# A nanobody against the strands of a single-strand binding protein

A phenylalanine, set on a strand with several arginines nearby, marked the site on the target, a single-strand binding protein from Actinomycetes. The starting nanobody met this surface with its framework and two loops, CDR2 and CDR3. All structures and binding effects described here were predicted by computation, and none was measured in a laboratory.

Target sequence: MTIPTQMSLTGFIATAPQLTFGQNGVARLHTRVGVDQYRQETDGGWTKLDPTFHDLVMFHTRAERAYGRFQVGDQIIASGYVHEFERTRNGASEMREQFVAKRMGHDPDRTKYEIHRRQPDHTPEPPGPGATPPTLHAV

Starting nanobody: QLQLVESGGGLVQAGGSMRLSCAASGSVGGYPAGWHRQAPGKQRELVAAIIDGSAYYDDSVKGRFTISRDNTKNTVYLQMNSLKVEDTAVYYCARAADEGSGEFDYWGQGTQVTVSS

Predicted complex (target, then binder):
Amino acid sequence: MTIPTQMSLTGFIATAPQLTFGQNGVARLHTRVGVDQYRQETDGGWTKLDPTFHDLVMFHTRAERAYGRFQVGDQIIASGYVHEFERTRNGASEMREQFVAKRMGHDPDRTKYEIHRRQPDHTPEPPGPGATPPTLHAV
Amino acid sequence: QLQLVESGGGLVQAGGSMRLSCAASGSVGGYPAGWHRQAPGKQRELVAAIIDGSAYYDDSVKGRFTISRDNTKNTVYLQMNSLKVEDTAVYYCARAADEGSGEFDYWGQGTQVTVSS
């Protein structure tokens, strides 16, 4: 018996999230996430390297909810997997990858936030500020 | 090949301001573009970038530096305010080879910025 796990990505939202809908009506959120890179030195110290930037996508209802809850600069933790795919550019095929997030949350180690917990006879709160209206675009 | 040429560097007093320009021989719109710097004895580090219309800044320059782009002039700018001695470095302009890239492929020759106390 093994613990069921997923890959994780820790980083920050680098581009304004974009929400689109495919011809089958499936919502797709896309953003670029920045991942800070570090190198451990032999003396036990750390050297910061340039961040790298990666495509992150979410699908379905989770994508629609995330669109209203994340903005550029947010420190995040995402759980999911890496998806590799081929893309044709200038007549040539190249391999690309994207992180497909099944879950995404704000990183409490790097962000202060308030949690509105359910209480009896309380109307659920609306999504947080900063949402960008969705673009009605085929993906 | 895309060519990038930086200008605007020089000597400035701490607390002062300076604007760097990066002229490109081709389009800069739609591509990740950024500024890196390398101080003596240190590794080159990303200072600021424009990616898909959003700006990224290293924590060391947030609130002091502003990256911008003029697509009609194929030029990328770095406005540097409240300069510190620690900002002394050679500054390099860079652009990605393609619109979806997470890395920079084309580089300028660099321009020296020296901040005196």

Residues are numbered sequentially along each chain, without an antibody numbering scheme. Every swap was made in the nanobody, and each mutant was built on and compared with the running best, initially the starting design.

## CDR2 and its rim

Asp58Ser replaced an aspartate that only grazed target Lys48. Computed binding stayed about level, and the swap was not kept. The serine found no steady partner, and binder Asp98 lost its salt bridge to target Arg96. The charge at position 58 seemed dispensable.

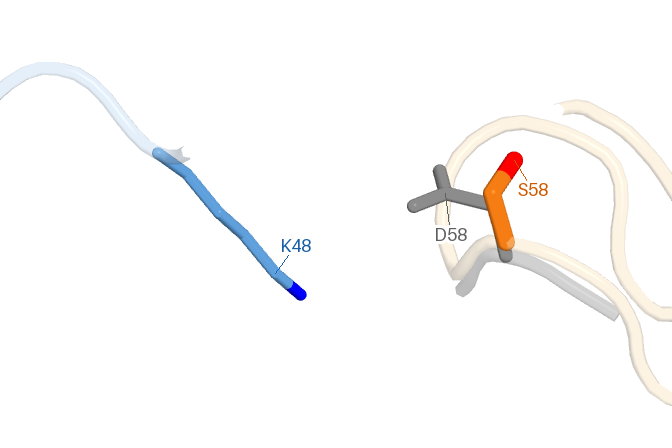
Asp58Ser beside target Lys48, with the old side chain gray, the new one orange and the target blue. Here and below, any dashes link polar atoms that lie close in one sampled model; only those that persist from model to model count as bonds in the text.

Asp58Tyr put an aromatic ring at the same marginal contact. Computed binding went down sharply, and the complex could not be modelled reliably. Since serine was tolerated, bulk was the likelier problem.

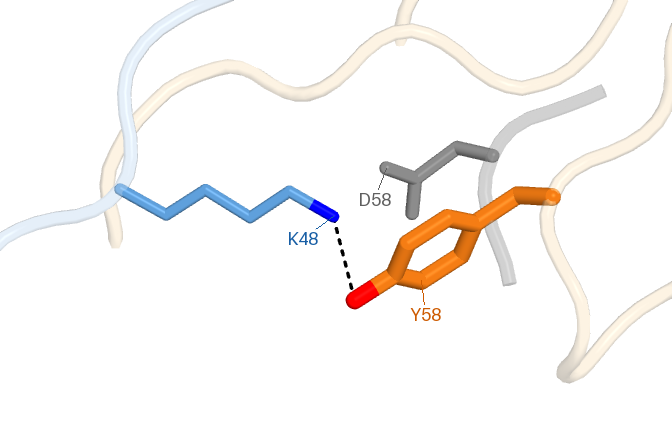
Asp58Tyr beside target Lys48.

Ile51Thr altered a side chain that rested against target Thr15, Arg32 and Phe53. It was predicted to diminish binding greatly, leaving no dependable binding orientation. The smaller, more polar threonine probably covered this patch poorly.

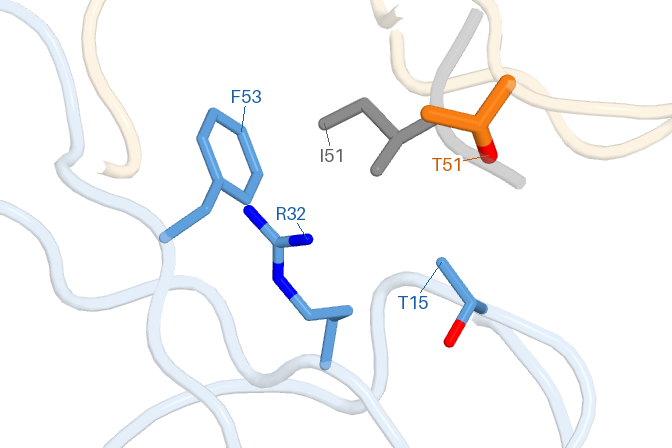
Ile51Thr laid onto the earlier pose, with target Thr15, Arg32 and Phe53.

Tyr56Val removed a ring that lay against target Phe12, Pro51 and Phe53. Computed binding went down, and the nanobody's placement became uncertain. A short, branched valine may have been unable to span these nonpolar residues.

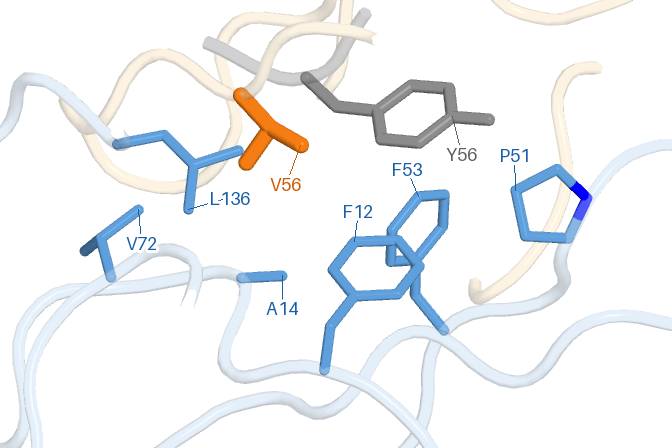
Tyr56Val among target Phe12, Pro51, Phe53 and Val72.

Asp52Gly deleted a side chain in contact with target Thr15. Computed binding fell steeply, and no trustworthy arrangement emerged. Besides giving up that contact, glycine may have made CDR2 too flexible.

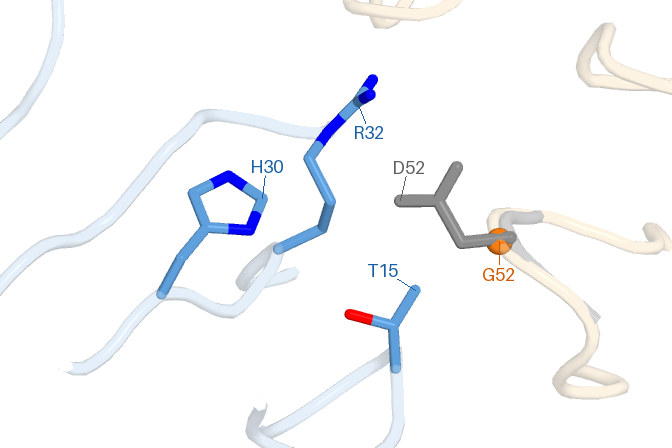
Asp52Gly laid onto the earlier pose, with target Thr15, His30 and Arg32.

## Around target Arg32 and Thr15

Ser101Glu changed a CDR3 residue whose backbone hydrogen-bonded to target Arg32. The swap was predicted to diminish binding severely, and the chains had no convincing fit. An acid might seem suited to the nearby arginines, and the original backbone contact did not explain the loss.

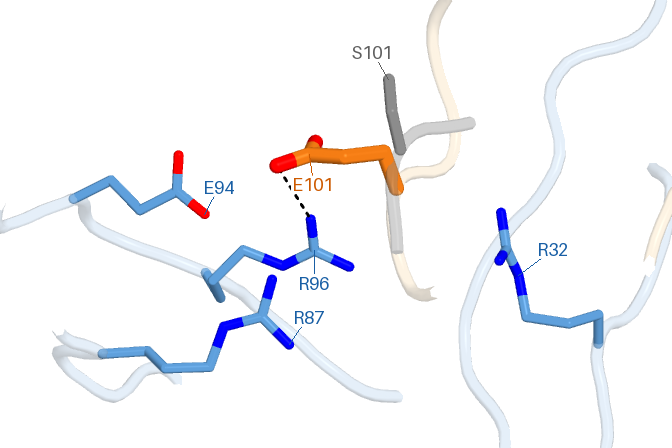
Ser101Glu near target Arg32, Arg87, Glu94 and Arg96.

Ile51Trp/Ser54Phe enlarged two residues that leaned on target Thr15. The isoleucine also met target Arg32 and Phe53, while the serine hydrogen-bonded to the backbone of target Ala16. Computed binding went far down, with no reliable complex. Crowding or the loss of the serine hydroxyl could have been responsible, but neither swap was tested alone.

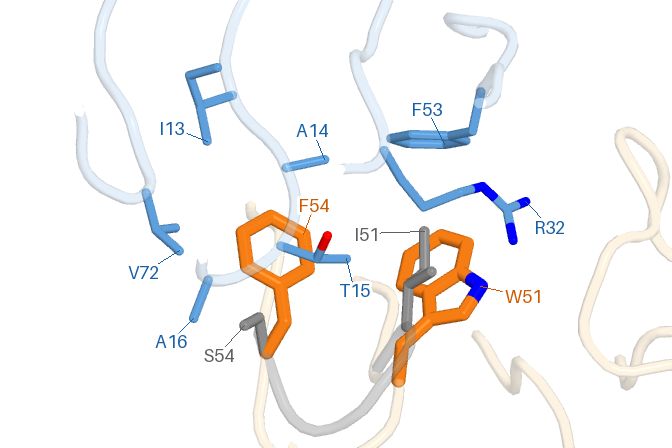
Ile51Trp/Ser54Phe laid onto the earlier pose, with target Thr15, Ala16, Arg32 and Phe53.

## CDR3 between target Phe53 and the arginines

Ala96Met lengthened a residue that had no lasting contact with the target. Computed binding went up greatly, and this mutant became the running best. The methionine reached target Phe53, and its flexible, nonpolar chain probably filled space that alanine had left empty.

Other contacts shifted too. Binder Gln43 traded a hydrogen bond with target Arg39 for packing against Thr47. Target Asp50 lost its contacts with binder Leu46 but gained a salt bridge to binder Arg44, and binder Tyr56 settled against target Val72.

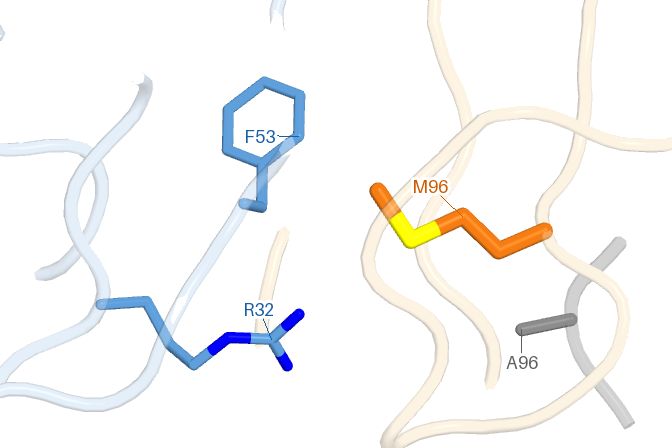
Ala96Met with target Arg32 and Phe53.

Gly100Asp added an acid where glycine now only brushed target Arg32 and Arg96. It was predicted to boost binding and was carried forward. The aspartate formed salt bridges with target Arg87 and Arg89, and its backbone hydrogen-bonded to target Arg96. Binder Asp98 also gained a bridge to target Arg89, and binder Asp52 regained contact with target Thr15. Placing negative charge within reach of the arginine cluster likely accounted for the gain.

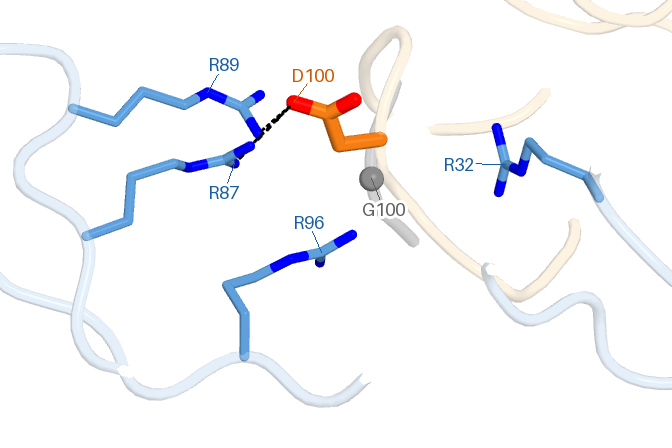
Gly100Asp with target Arg32, Arg87, Arg89 and Arg96.

Met96Tyr/Phe104Asn exchanged two side chains that both pressed on target Phe53. Computed binding dropped heavily, and the nanobody could not be placed with confidence. A rigid tyrosine may have fitted poorly, or asparagine may have left the target ring uncovered; the two effects could not be separated.

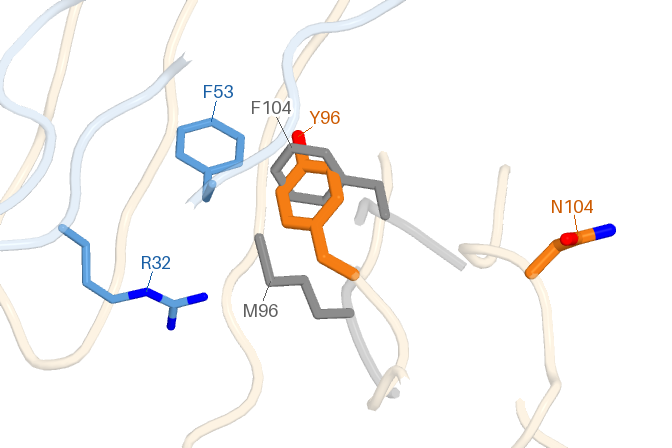
Met96Tyr/Phe104Asn laid onto the earlier pose, with target Arg32 and Phe53.

Asp98Gln/Gly102Asn replaced an aspartate that lay against and salt-bridged target Arg89, and a glycine that shared a backbone hydrogen bond with target Phe53. Computed binding went up, and both swaps joined the running best. The glutamine hydrogen-bonded to target Arg89. The asparagine kept the backbone pairing, added a hydrogen bond to the backbone of target Phe53 and rested on target His54.

Binder Asp100 gained packing and a salt bridge with target Arg96, while binder Ile51 and Glu99 lost contacts with target Arg32. Amides can both donate and accept hydrogen bonds, which may have suited these strands, though neither swap could be credited alone.

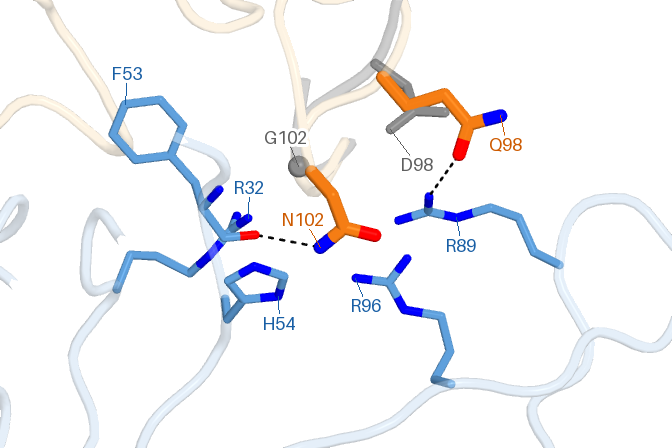
Asp98Gln/Gly102Asn with target Phe53, His54, Arg89 and Arg96.

Glu99Asp shortened an acid that made only glancing contact with target Arg32. Computed binding hardly moved, so the running best stood. The aspartate formed a salt bridge to target Arg89, which perhaps added little because binder Gln98 and Asp100 already engaged that arginine.

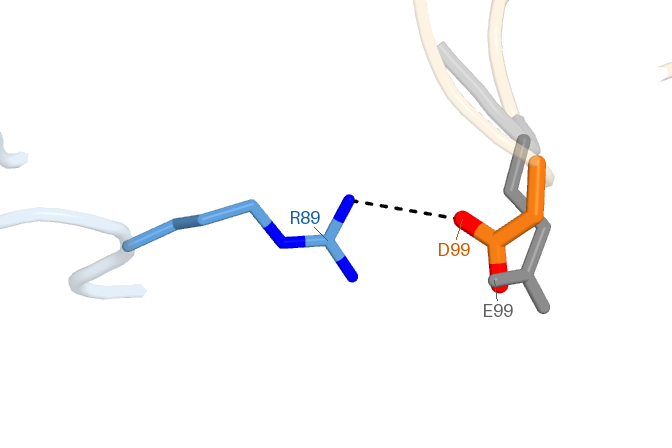
Glu99Asp beside target Arg89.

## The patch at target Phe12 and Val72

Ala55Phe/Tyr56Phe changed an alanine that skimmed target Val72 and a tyrosine now seated on target Phe12, Val72 and Gly73. Computed binding was essentially unchanged, and the pair was set aside. Binder Phe55 remained peripheral, while binder Phe56 kept the tyrosine's contacts, suggesting that the ring mattered more than its hydroxyl.

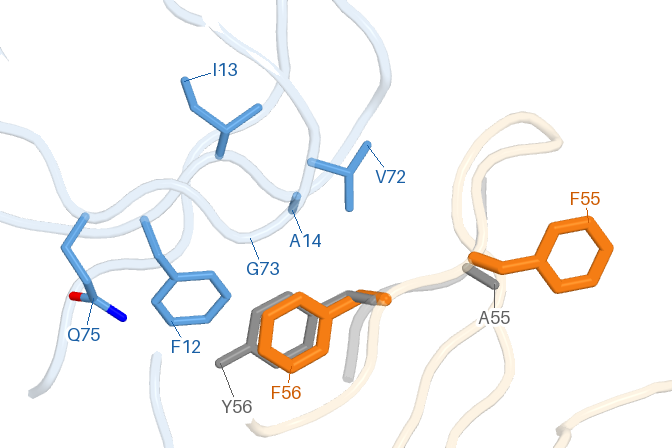
Ala55Phe/Tyr56Phe with target Phe12, Val72 and Gly73.

## The polar contacts of CDR3

Gln98Phe replaced the amide that hydrogen-bonded to target Arg89. It was predicted to diminish binding substantially. The nanobody adopted a different orientation, with the new ring against target His83 and Phe85. A side chain unable to make that hydrogen bond may have favored the aromatic patch at the expense of the original interface.

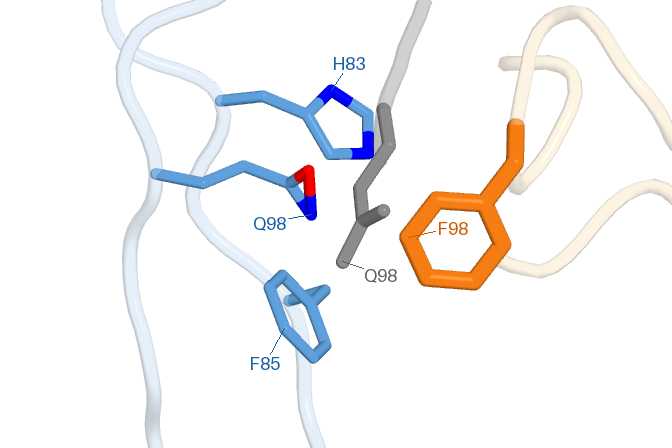
Gln98Phe near target His83 and Phe85, with the old binder laid onto the new pose.

Asn102Asp put a charge on the residue that bonded to the backbone of target Phe53 and touched His54. Computed binding went down by a wide margin. The nanobody again sat differently, its aspartate scarcely reaching target Gln23 and Asn24. A carboxylate was probably unwelcome beside the strand's backbone carbonyl, where neutral residues had fitted.

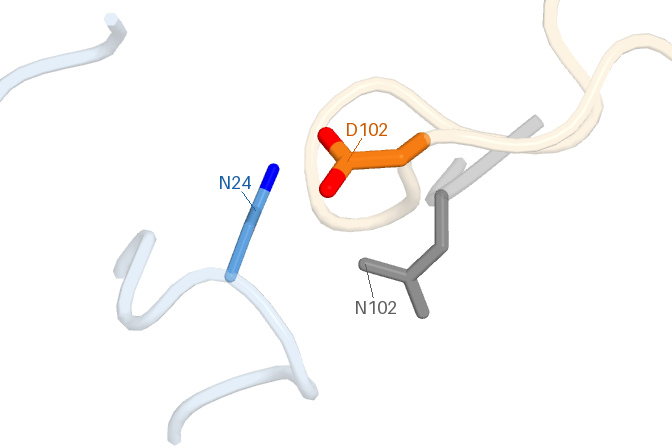
Asn102Asp near target Asn24, with the old binder laid onto the new pose.

## Across CDR2 and CDR3

Ala55Tyr/Asn102Tyr substituted rings for the alanine at the fringe of target Val72 and the asparagine at target Phe53 and His54. Computed binding held about steady, and neither swap was kept. Binder Tyr55 stayed marginal. Binder Tyr102 preserved the backbone pairing with target Phe53, lay against target Arg96 and hydrogen-bonded to the backbone of target Glu97. These contacts, with added packing by binder Leu46 and Ile51, may have offset the loss of the amide.

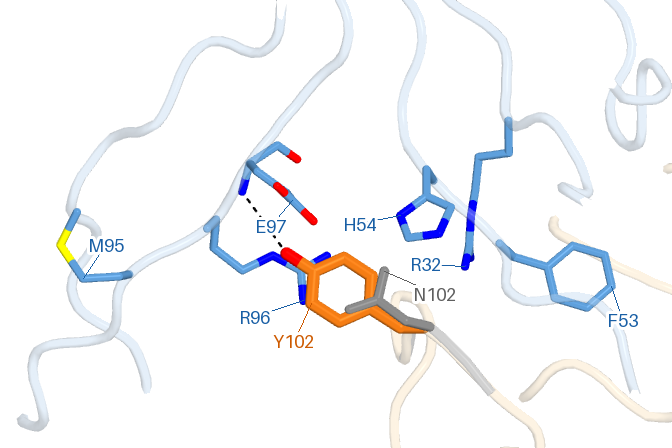
Asn102Tyr with target Phe53, His54, Arg96 and Glu97.

Tyr56Met/Ser101Arg altered the ring on target Phe12, Val72 and Gly73 and the serine whose backbone bonded to target Arg32. The pair was predicted to diminish binding. The methionine touched target Phe12 and Phe53, and the arginine retained the backbone bond. Binder Phe104 left target Phe53, although binder Glu99 gained a salt bridge to target Arg89. Poorer aromatic packing or positive charge near the target's arginines could have caused the decline.

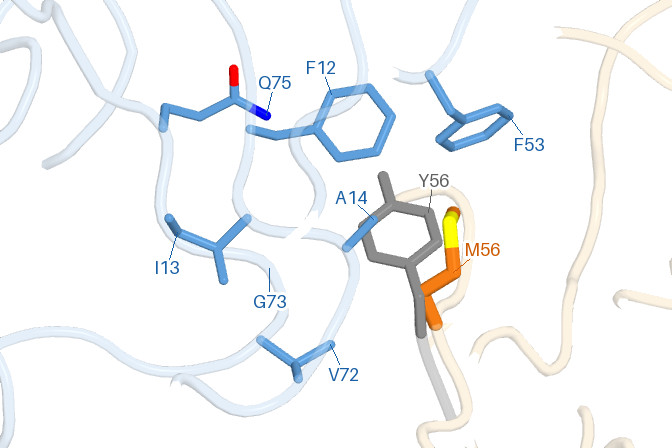
Tyr56Met with target Phe12, Phe53, Val72 and Gly73.

Ser54Met/Ser101Trp enlarged two serines, the first contacting target Thr15 and the Ala16 backbone, the second target Arg32. Computed binding went down steeply, and no credible complex remained. Either position may have lacked room for a large side chain.

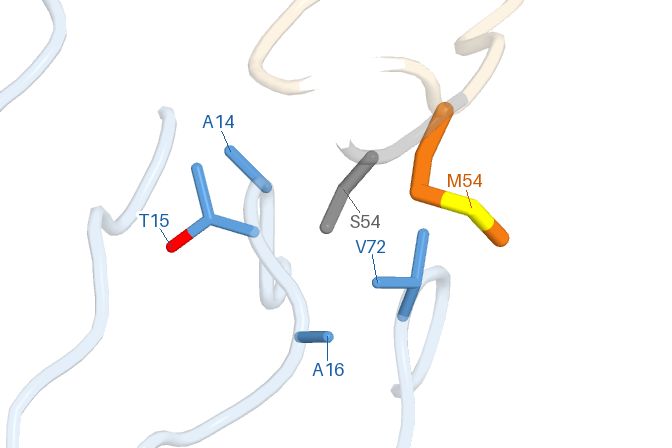
Ser54Met with target Ala14, Thr15, Ala16 and Val72.

## The whole interface

The best design overall carried Ala96Met/Asp98Gln/Gly100Asp/Gly102Asn. Its interface was modelled with confidence, and its computed binding was far above that of the start.

Final nanobody: QLQLVESGGGLVQAGGSMRLSCAASGSVGGYPAGWHRQAPGKQRELVAAIIDGSAYYDDSVKGRFTISRDNTKNTVYLQMNSLKVEDTAVYYCARMAQEDSNEFDYWGQGTQVTVSS

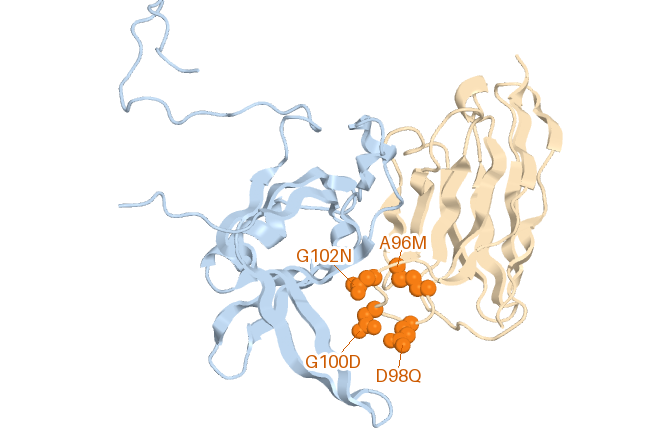
The final complex, with the target pale blue, the binder pale orange and side chains that differ from the start as orange spheres.

The predictions favored nonpolar cover for target Phe53, supplied by binder Ile51, Met96 and Phe104, and an aromatic ring at binder position 56 against target Phe12 and Val72. They also favored an acid at binder position 100, facing target Arg87, Arg89 and Arg96, with a hydrogen-bonding side chain at binder position 98 and a neutral residue at 102 that preserved the backbone pairing. Binder Asp52 and Ser54 held the edge at target Thr15.

The predictions disfavored threonine at binder position 51, glycine at 52, valine at 56, tyrosine at 58, phenylalanine at 98 and acids at 101 or 102. Large residues at 51, 54 and 101 also fared poorly, though only within paired swaps. Even on this arginine-rich surface, the computed benefit of negative charge depended on where it sat.